Client: The target is FOG: TPR repeat, from Crocosphaera watsonii.

Target sequence: MGLGLNYHEMQQSSTALEYYQEALPIAQQSGDRRVVGAALNNMGASYQSLGQYQEALTYYERALPITQQVDKPADIAKTLNNIGEINSIIGEQDNALQYYQEALYMAQKVGDPLLEQKILNNIAQIGD

Starting binder: MSRREDEMDEEALRREFLRLIKDLIDAQADGDPGDREARRRIEELEAELAPVLREIREAARRR

Backbone model:
């Protein structure tokens, strides 16, 4: 039971959700696609931390095409991995594996060994 | 009071808010999750964001 770690993350998640909910329309009006993508992804992460997995998935799925347009592979890999984590949590293991494999491809393009390791660990938990 | 008379500064508030959000996004992207300095930077940015968000919400309520 990791409740001590969760108190900090739960407080930060609710506060972060407020910031990104306000930031999203401002960034859309300014045309800042990186901020739009990051806000959507981070709102997804906030909902995930609060245990609201359907909401999290919706925001991650909205973030993905924008993050791909910005073409920052590390961000793409993180969003893909996050979608995989949600699919794994809700029992959609085939979907989770597909998203993890795409995330791994992007992490390998970046050359980020820590991100690659995290994704490989997630794949291993599916029982490859 | 001067903040009330500066309601035309709503755009300045939004620009300041967006600037802080960009800094927060960069700090989250560049920092290691377990890095104590990175977490402190994020906490400092969130502390700066809170009053600005409050002012934006108060200005919106006055419209």
């Amino acid at each position: 039971m990791g409740l001590g770690l969760n108190y900090h993350e739960m407080q930060q998640s609710s506060t972060a959700l407020e910031y990104y909910q306000e930031a999203l329309p401002i960034a859309q009006q300014s045309g800042d696609r990186r901020v739009v993508g990051a806000a959507l992804n981070n709102m997804g992460a906030s909902y995930q931390s609060l245990g609201q997995y359907q909401e999290a998935l919706t925001y991650y799925e909205r973030a993905l095409p924008i993050t791909q347009q910005v073409d920052k592979p590390a961000d793409i890999a993180k969003t893909l991995n996050n979608i995989g984590e949600i699919n794994s949590i809700i029992g959609e293991q085939d979907n989770a594996l597909q998203y993890y494999q795409e995330a791994l491809y992007m992490a390998q393009k970046v050359g980020d060994p820590l991100l690659e390791q995290k994704i490989l660990n997630n794949i291993a938990q599916i029982g490859d | 009071m001067s903040r009330r008379e500066d309601e035309m500064d709503e755009e300045a508030l939004r620009r300041e808010f967006l600037r802080l959000i960009k800094d927060l996004i960069d700090a989250q992207a560049d920092g290691d999750p377990g890095d104590r300095e990175a977490r402190r930077r994020i906490e400092e940015l969130e502390a700066e964001l809170a009053p600005v968000l409050r002012e934006i919400r108060e200005a919106a309520r006055r419209r």

Consultant: Every structure and binding effect discussed here is inferred by computation, not observed.

Client: How does the binder fare with isoleucine 25 to leucine, glutamate 43 to alanine, glutamate 46 to glutamine and leucine 49 to alanine?

Consultant: It is predicted to bind worse, so the start remains the incumbent, our best so far. Leu25 and Gln46 keep their predecessors' contacts, but small Ala49 hardly reaches target Tyr19, and binder Gln28 loses its hydrogen bond to target Asn42.

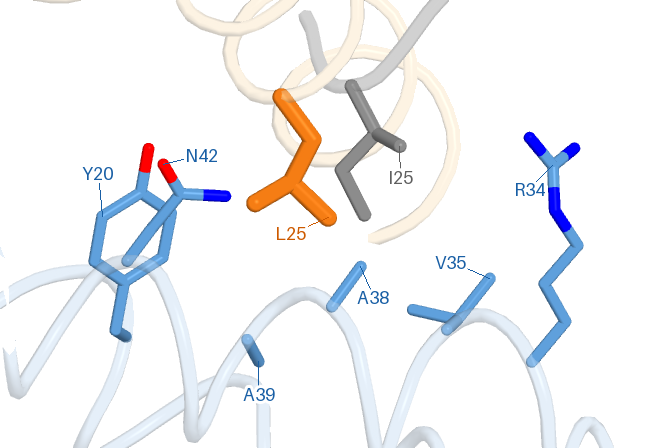
Isoleucine 25 to leucine near target Tyr20 and Asn42, with the old side chain gray, the new orange and the target blue. Dashes in these pictures mark polar contacts in a single prediction; a bond that most other predictions lack is treated as absent in the text.

Client: What about leucine 18 to asparagine, alanine 29 to serine, aspartate 32 to isoleucine and glutamate 43 to isoleucine?

Consultant: Predicted binding is reduced. Leu18 rests against target Ile26 and Ala27, whereas polar Asn18 only grazes Ile26. Ser29 gains a hydrogen bond to target Asp75, apparently too little to repay the lost nonpolar contact.

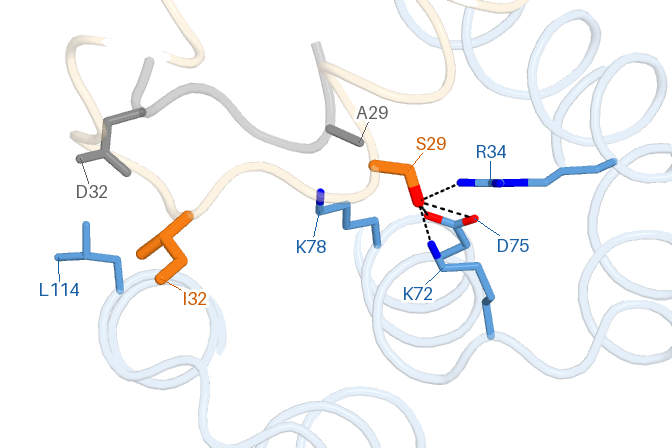
Alanine 29 to serine and aspartate 32 to isoleucine, near target Asp75 and Lys78.

Client: And leucine 18 to tyrosine, isoleucine 56 to leucine and alanine 60 to arginine?

Consultant: This step is predicted to strengthen binding and becomes the incumbent. Tyr18 keeps the leucine's contacts, reaches target Val35 and hydrogen-bonds to target Asp32. Leu56 settles against target Glu22, with which Arg60 forms a salt bridge. Any of the three may contribute.

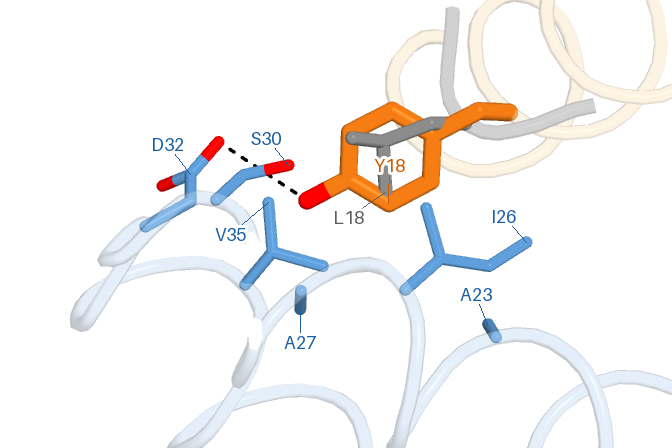
Leucine 18 to tyrosine, near target Ile26, Asp32 and Val35.

Client: Isoleucine 25 to tyrosine, glutamine 28 to aspartate, leucine 56 to glutamine and arginine 60 to glutamine?

Consultant: That is far inferior by the score. No reliable bound arrangement emerges, so explanations are guesses: tyrosine may crowd target Val35 and Ala38, and neutral Gln60 cannot keep the salt bridge.

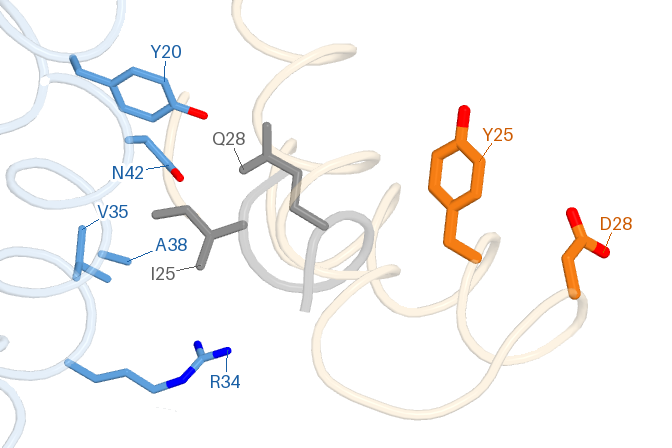
Isoleucine 25 to tyrosine and glutamine 28 to aspartate, overlaid on the earlier pose near target Tyr20 and Asn42.

Client: What follows from arginine 14 to methionine, tyrosine 18 to leucine, aspartate 26 to asparagine and arginine 60 to lysine?

Consultant: Together they are predicted to weaken binding. Leu18 gives up target Val35 and Asp32, and Asn26 offers target Arg34 a hydrogen bond in place of a salt bridge. Met14 and Lys60 preserve their contacts, making them less likely causes.

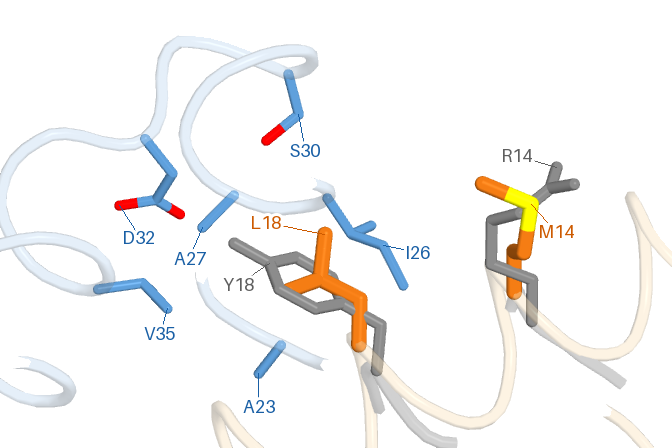
Tyrosine 18 to leucine and arginine 14 to methionine, near target Ile26 and Asp32.

Client: How about isoleucine 21 to arginine, glutamine 28 to methionine, alanine 50 to glutamine and arginine 57 to glutamate?

Consultant: Predicted binding is sharply reduced, and the binder cannot be placed with confidence. Arg21 plausibly buries a charge where isoleucine meets target Tyr19 and Ala23, while Glu57 would face its former salt-bridge partner, target Glu18, with a like charge.

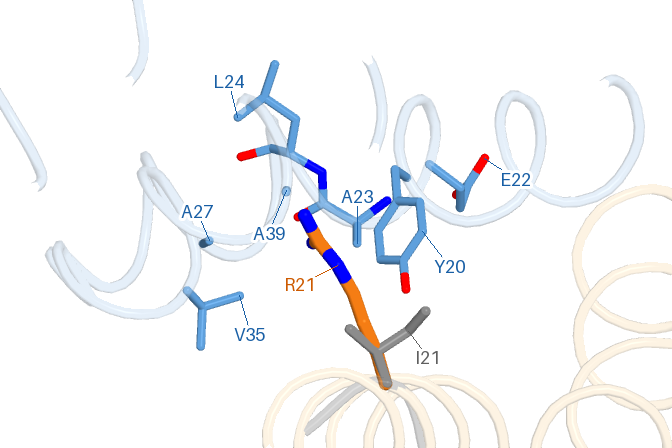
Isoleucine 21 to arginine, overlaid on the earlier pose near target Tyr20 and Ala23.

Client: Phenylalanine 17 to isoleucine, isoleucine 21 to valine, arginine 54 to glutamate and arginine 57 to lysine?

Consultant: This design is superior by the score and takes over as incumbent. Ile17 keeps target Tyr19 and Glu22 but releases Ala23 and Ile26. Val21 adds target Tyr20, binder Leu24 meets target Tyr19, and Lys57 still pairs with target Glu18. Smaller nonpolar side chains may seat the first helix better, though no change is tested alone.

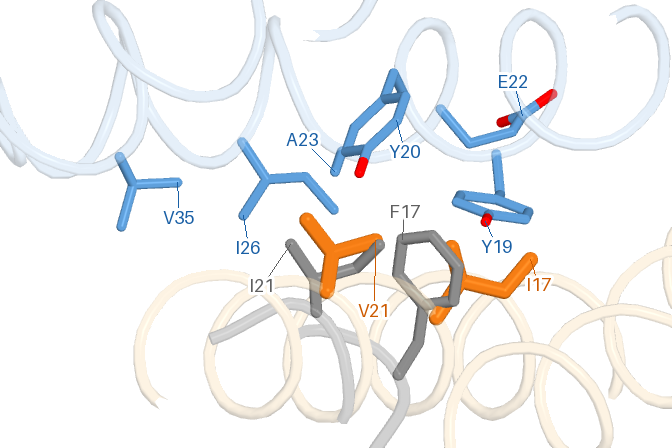
Phenylalanine 17 to isoleucine and isoleucine 21 to valine, near target Tyr19 and Ala23.

Client: What of isoleucine 25 to leucine, aspartate 26 to glycine and leucine 49 to alanine?

Consultant: The step is predicted to be very damaging. Leu25 touches more of the target, but Gly26 forfeits the salt bridge to target Arg34 and Ala49 nearly loses target Tyr19. Flexible glycine may also loosen the helix.

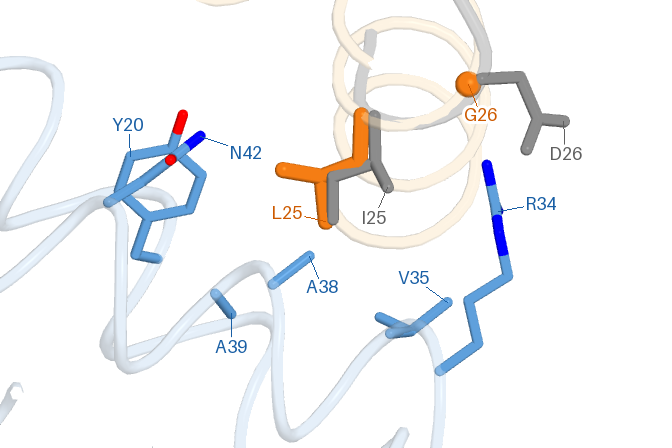
Isoleucine 25 to leucine and aspartate 26 to glycine, near target Arg34 and Val35.

Client: And tyrosine 18 to phenylalanine, proline 33 to leucine, leucine 53 to asparagine and lysine 57 to alanine?

Consultant: Predicted binding is essentially unchanged, and the incumbent stays. Phe18 covers target Ala23, Ile26 and Ala27 as tyrosine does, suggesting the ring matters more than the hydroxyl. Ala57 drops the salt bridge to target Glu18, perhaps offset by Asn53 hydrogen-bonding to that residue.

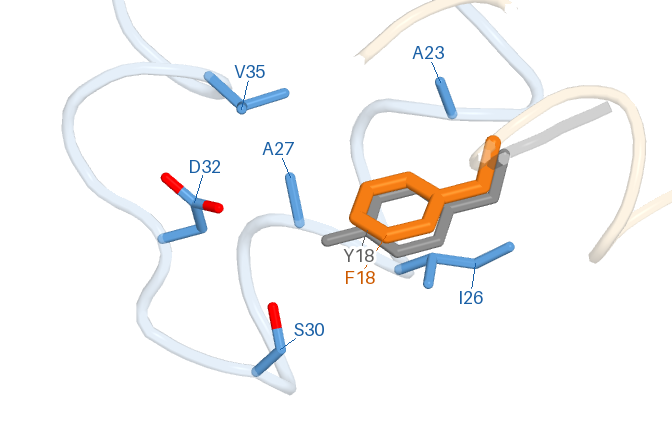
Tyrosine 18 to phenylalanine, near target Ala23, Ile26 and Ala27.

Client: Tyrosine 18 to glutamine, leucine 24 to valine, aspartate 26 to glycine and glutamine 28 to serine?

Consultant: This variant is predicted to bind far worse, with no dependable placement. All four original residues hold the first helix against the target, so nonpolar and polar contacts probably suffer together.

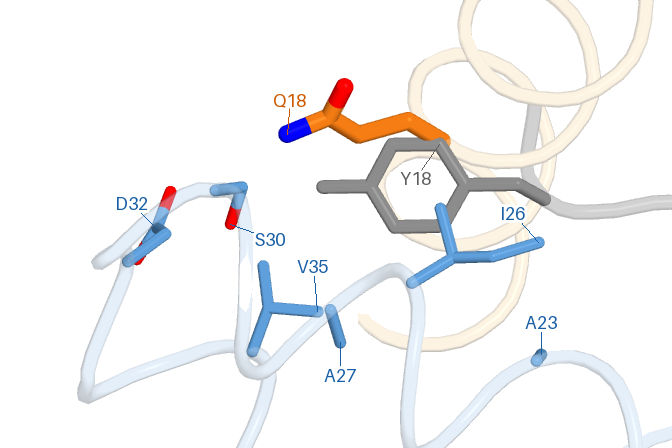
Tyrosine 18 to glutamine, near target Ala23, Ile26 and Ala27.

Client: What happens with aspartate 9 to glutamate, glutamate 10 to arginine, arginine 19 to leucine and proline 51 to alanine?

Consultant: Predicted binding is improved, giving a new incumbent. None of these positions touches the target steadily, before or after, so contacts do not explain it. Removing a proline may stabilize the second helix.

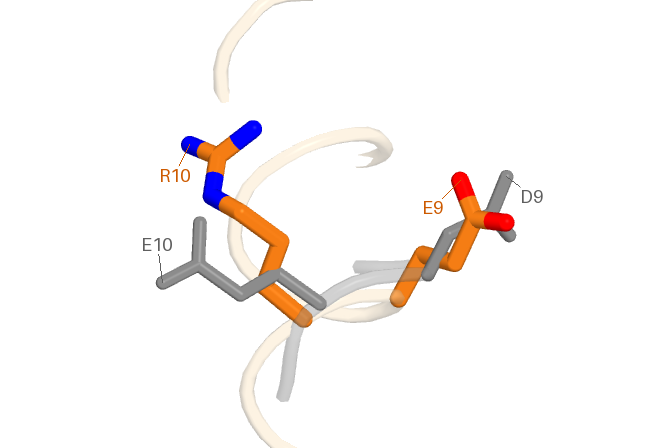
Aspartate 9 to glutamate and glutamate 10 to arginine, with no target residue nearby.

Client: Arginine 14 to threonine, isoleucine 17 to tyrosine, lysine 57 to arginine and arginine 60 to alanine?

Consultant: These changes are predicted to weaken binding greatly. Tyr17 adds hydrogen bonds to the target backbone at Glu18 and Tyr19, but target Glu22 loses both binder Arg60 and Leu56 as partners. That loss, or the extra bulk at 17, may outweigh the gains.

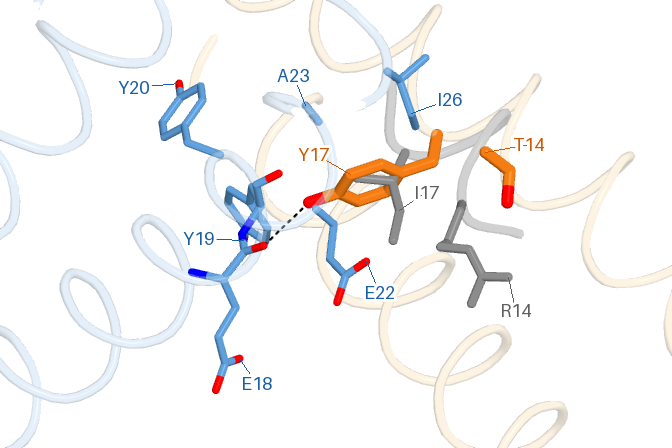
Isoleucine 17 to tyrosine and arginine 14 to threonine, near target Tyr19 and Glu22.

Client: How about tyrosine 18 to valine, valine 21 to glutamate, leucine 24 to phenylalanine and leucine 49 to methionine?

Consultant: By the score it is much inferior, and no trustworthy complex emerges. A charge at 21, against target Tyr20 and Ala23, is one suspect; losing the ring at binder position 18 is another.

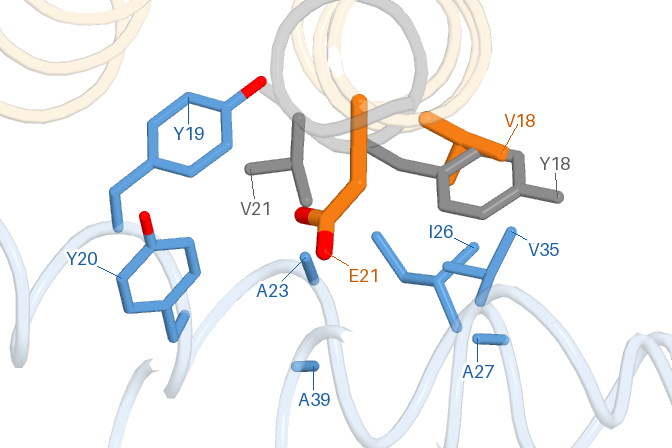
Tyrosine 18 to valine and valine 21 to glutamate, near target Tyr20 and Ala23.

Client: And arginine 14 to aspartate, tyrosine 18 to alanine, isoleucine 25 to phenylalanine and arginine 60 to lysine?

Consultant: Predicted binding is greatly reduced. The binder shifts: Phe25 reaches target Asp75 and Lys78, Ile17 leaves target Tyr19 and Glu22, and Lys60 makes no salt bridge. Removing bulk at 18 while adding it at 25 may unseat the helix.

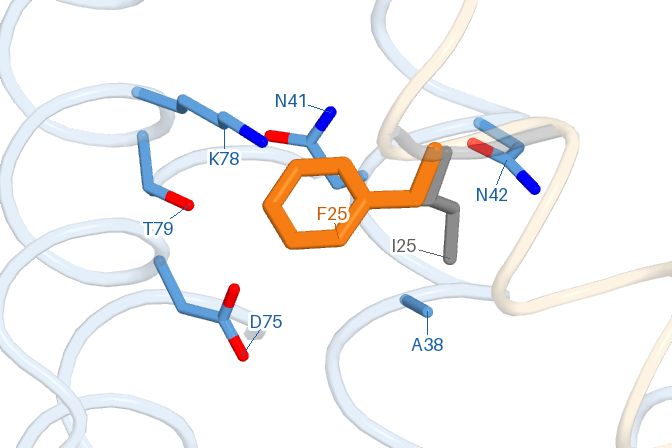
Isoleucine 25 to phenylalanine near target Asn42 and Lys78, with the old binder overlaid on the new pose.

Client: Arginine 10 to glutamate, arginine 15 to glutamate, isoleucine 17 to valine and tyrosine 18 to leucine?

Consultant: That combination is predicted to be highly damaging. Val17 trades target Tyr19 and Glu22 for Ala23 and Ile26, Leu18 cannot hydrogen-bond to target Asp32, and binder Val21 leaves target Tyr20 and Ala23. The central packing seems to slip out of register.

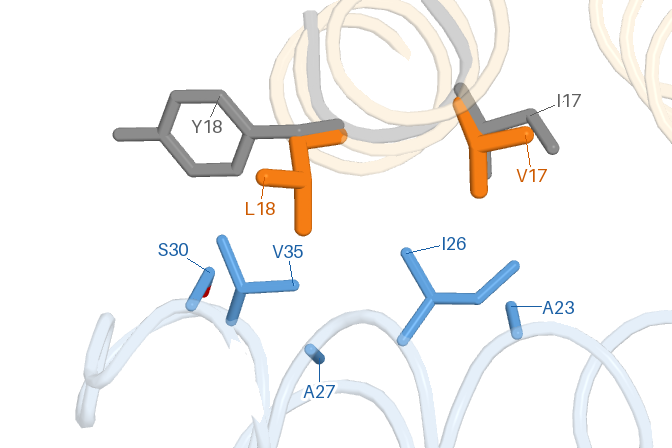
Tyrosine 18 to leucine and isoleucine 17 to valine near target Ile26, with the old binder overlaid on the new pose.

Client: What about valine 21 to leucine, glutamine 28 to arginine, leucine 49 to isoleucine and leucine 56 to alanine?

Consultant: It is predicted to bind much worse. Leu21 exchanges target Ala23 for Tyr19, Arg28 hydrogen-bonds to target Tyr20 instead of Asn42, and Ala56 falls short of target Glu22. Each may be a poorer fit in length, while Ile49 retains target Tyr19.

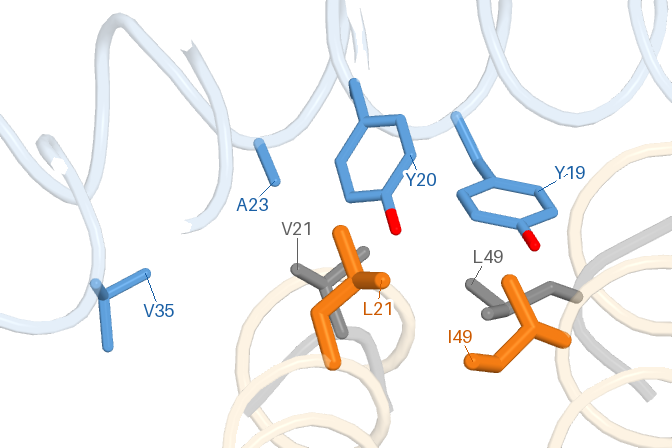
Valine 21 to leucine and leucine 49 to isoleucine, near target Tyr19 and Tyr20.

Client: Which design is best overall?

Consultant: The incumbent from step eleven, which also carries the changes from steps three and seven. It is predicted to bind far better than the start, with a confidently modelled interface.

Final sequence: MSRREDEMEREALRREIYLLVKDLIDAQADGDPGDREARRRIEELEAELAAVLEELKEARRRR

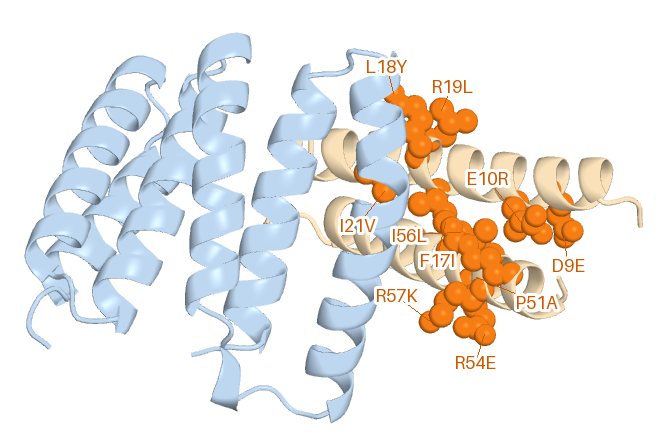
The final complex, with the target pale blue, the binder pale orange and side chains differing from the start as orange spheres.

Client: So what does this target want from a binder?

Consultant: The predictions favor a nonpolar center with polar partners around it, though grouped changes leave individual roles uncertain. On the first helix, that means compact Ile17 and Val21, with Leu24, over target Tyr19, Tyr20 and Ala23. An aromatic ring at 18 covers target Ile26 and Ala27, and Ile25 meets target Val35 and Ala38. At the edge, binder Lys22, Asp26 and Gln28 pair with target Asp32, Arg34 and Asn42, respectively.

On the second helix, they favor leucines at 49 and 56 against target Tyr19 and Glu22, and Arg60 paired with that glutamate. Binder positions 53 and 57, facing target Glu18, appear more forgiving. They disfavor designs with charge at 21, rings at 25, small or polar replacements for the ring at 18, glycine at 26, alanine at 49, 56 or 60, or a substitute for Gln28.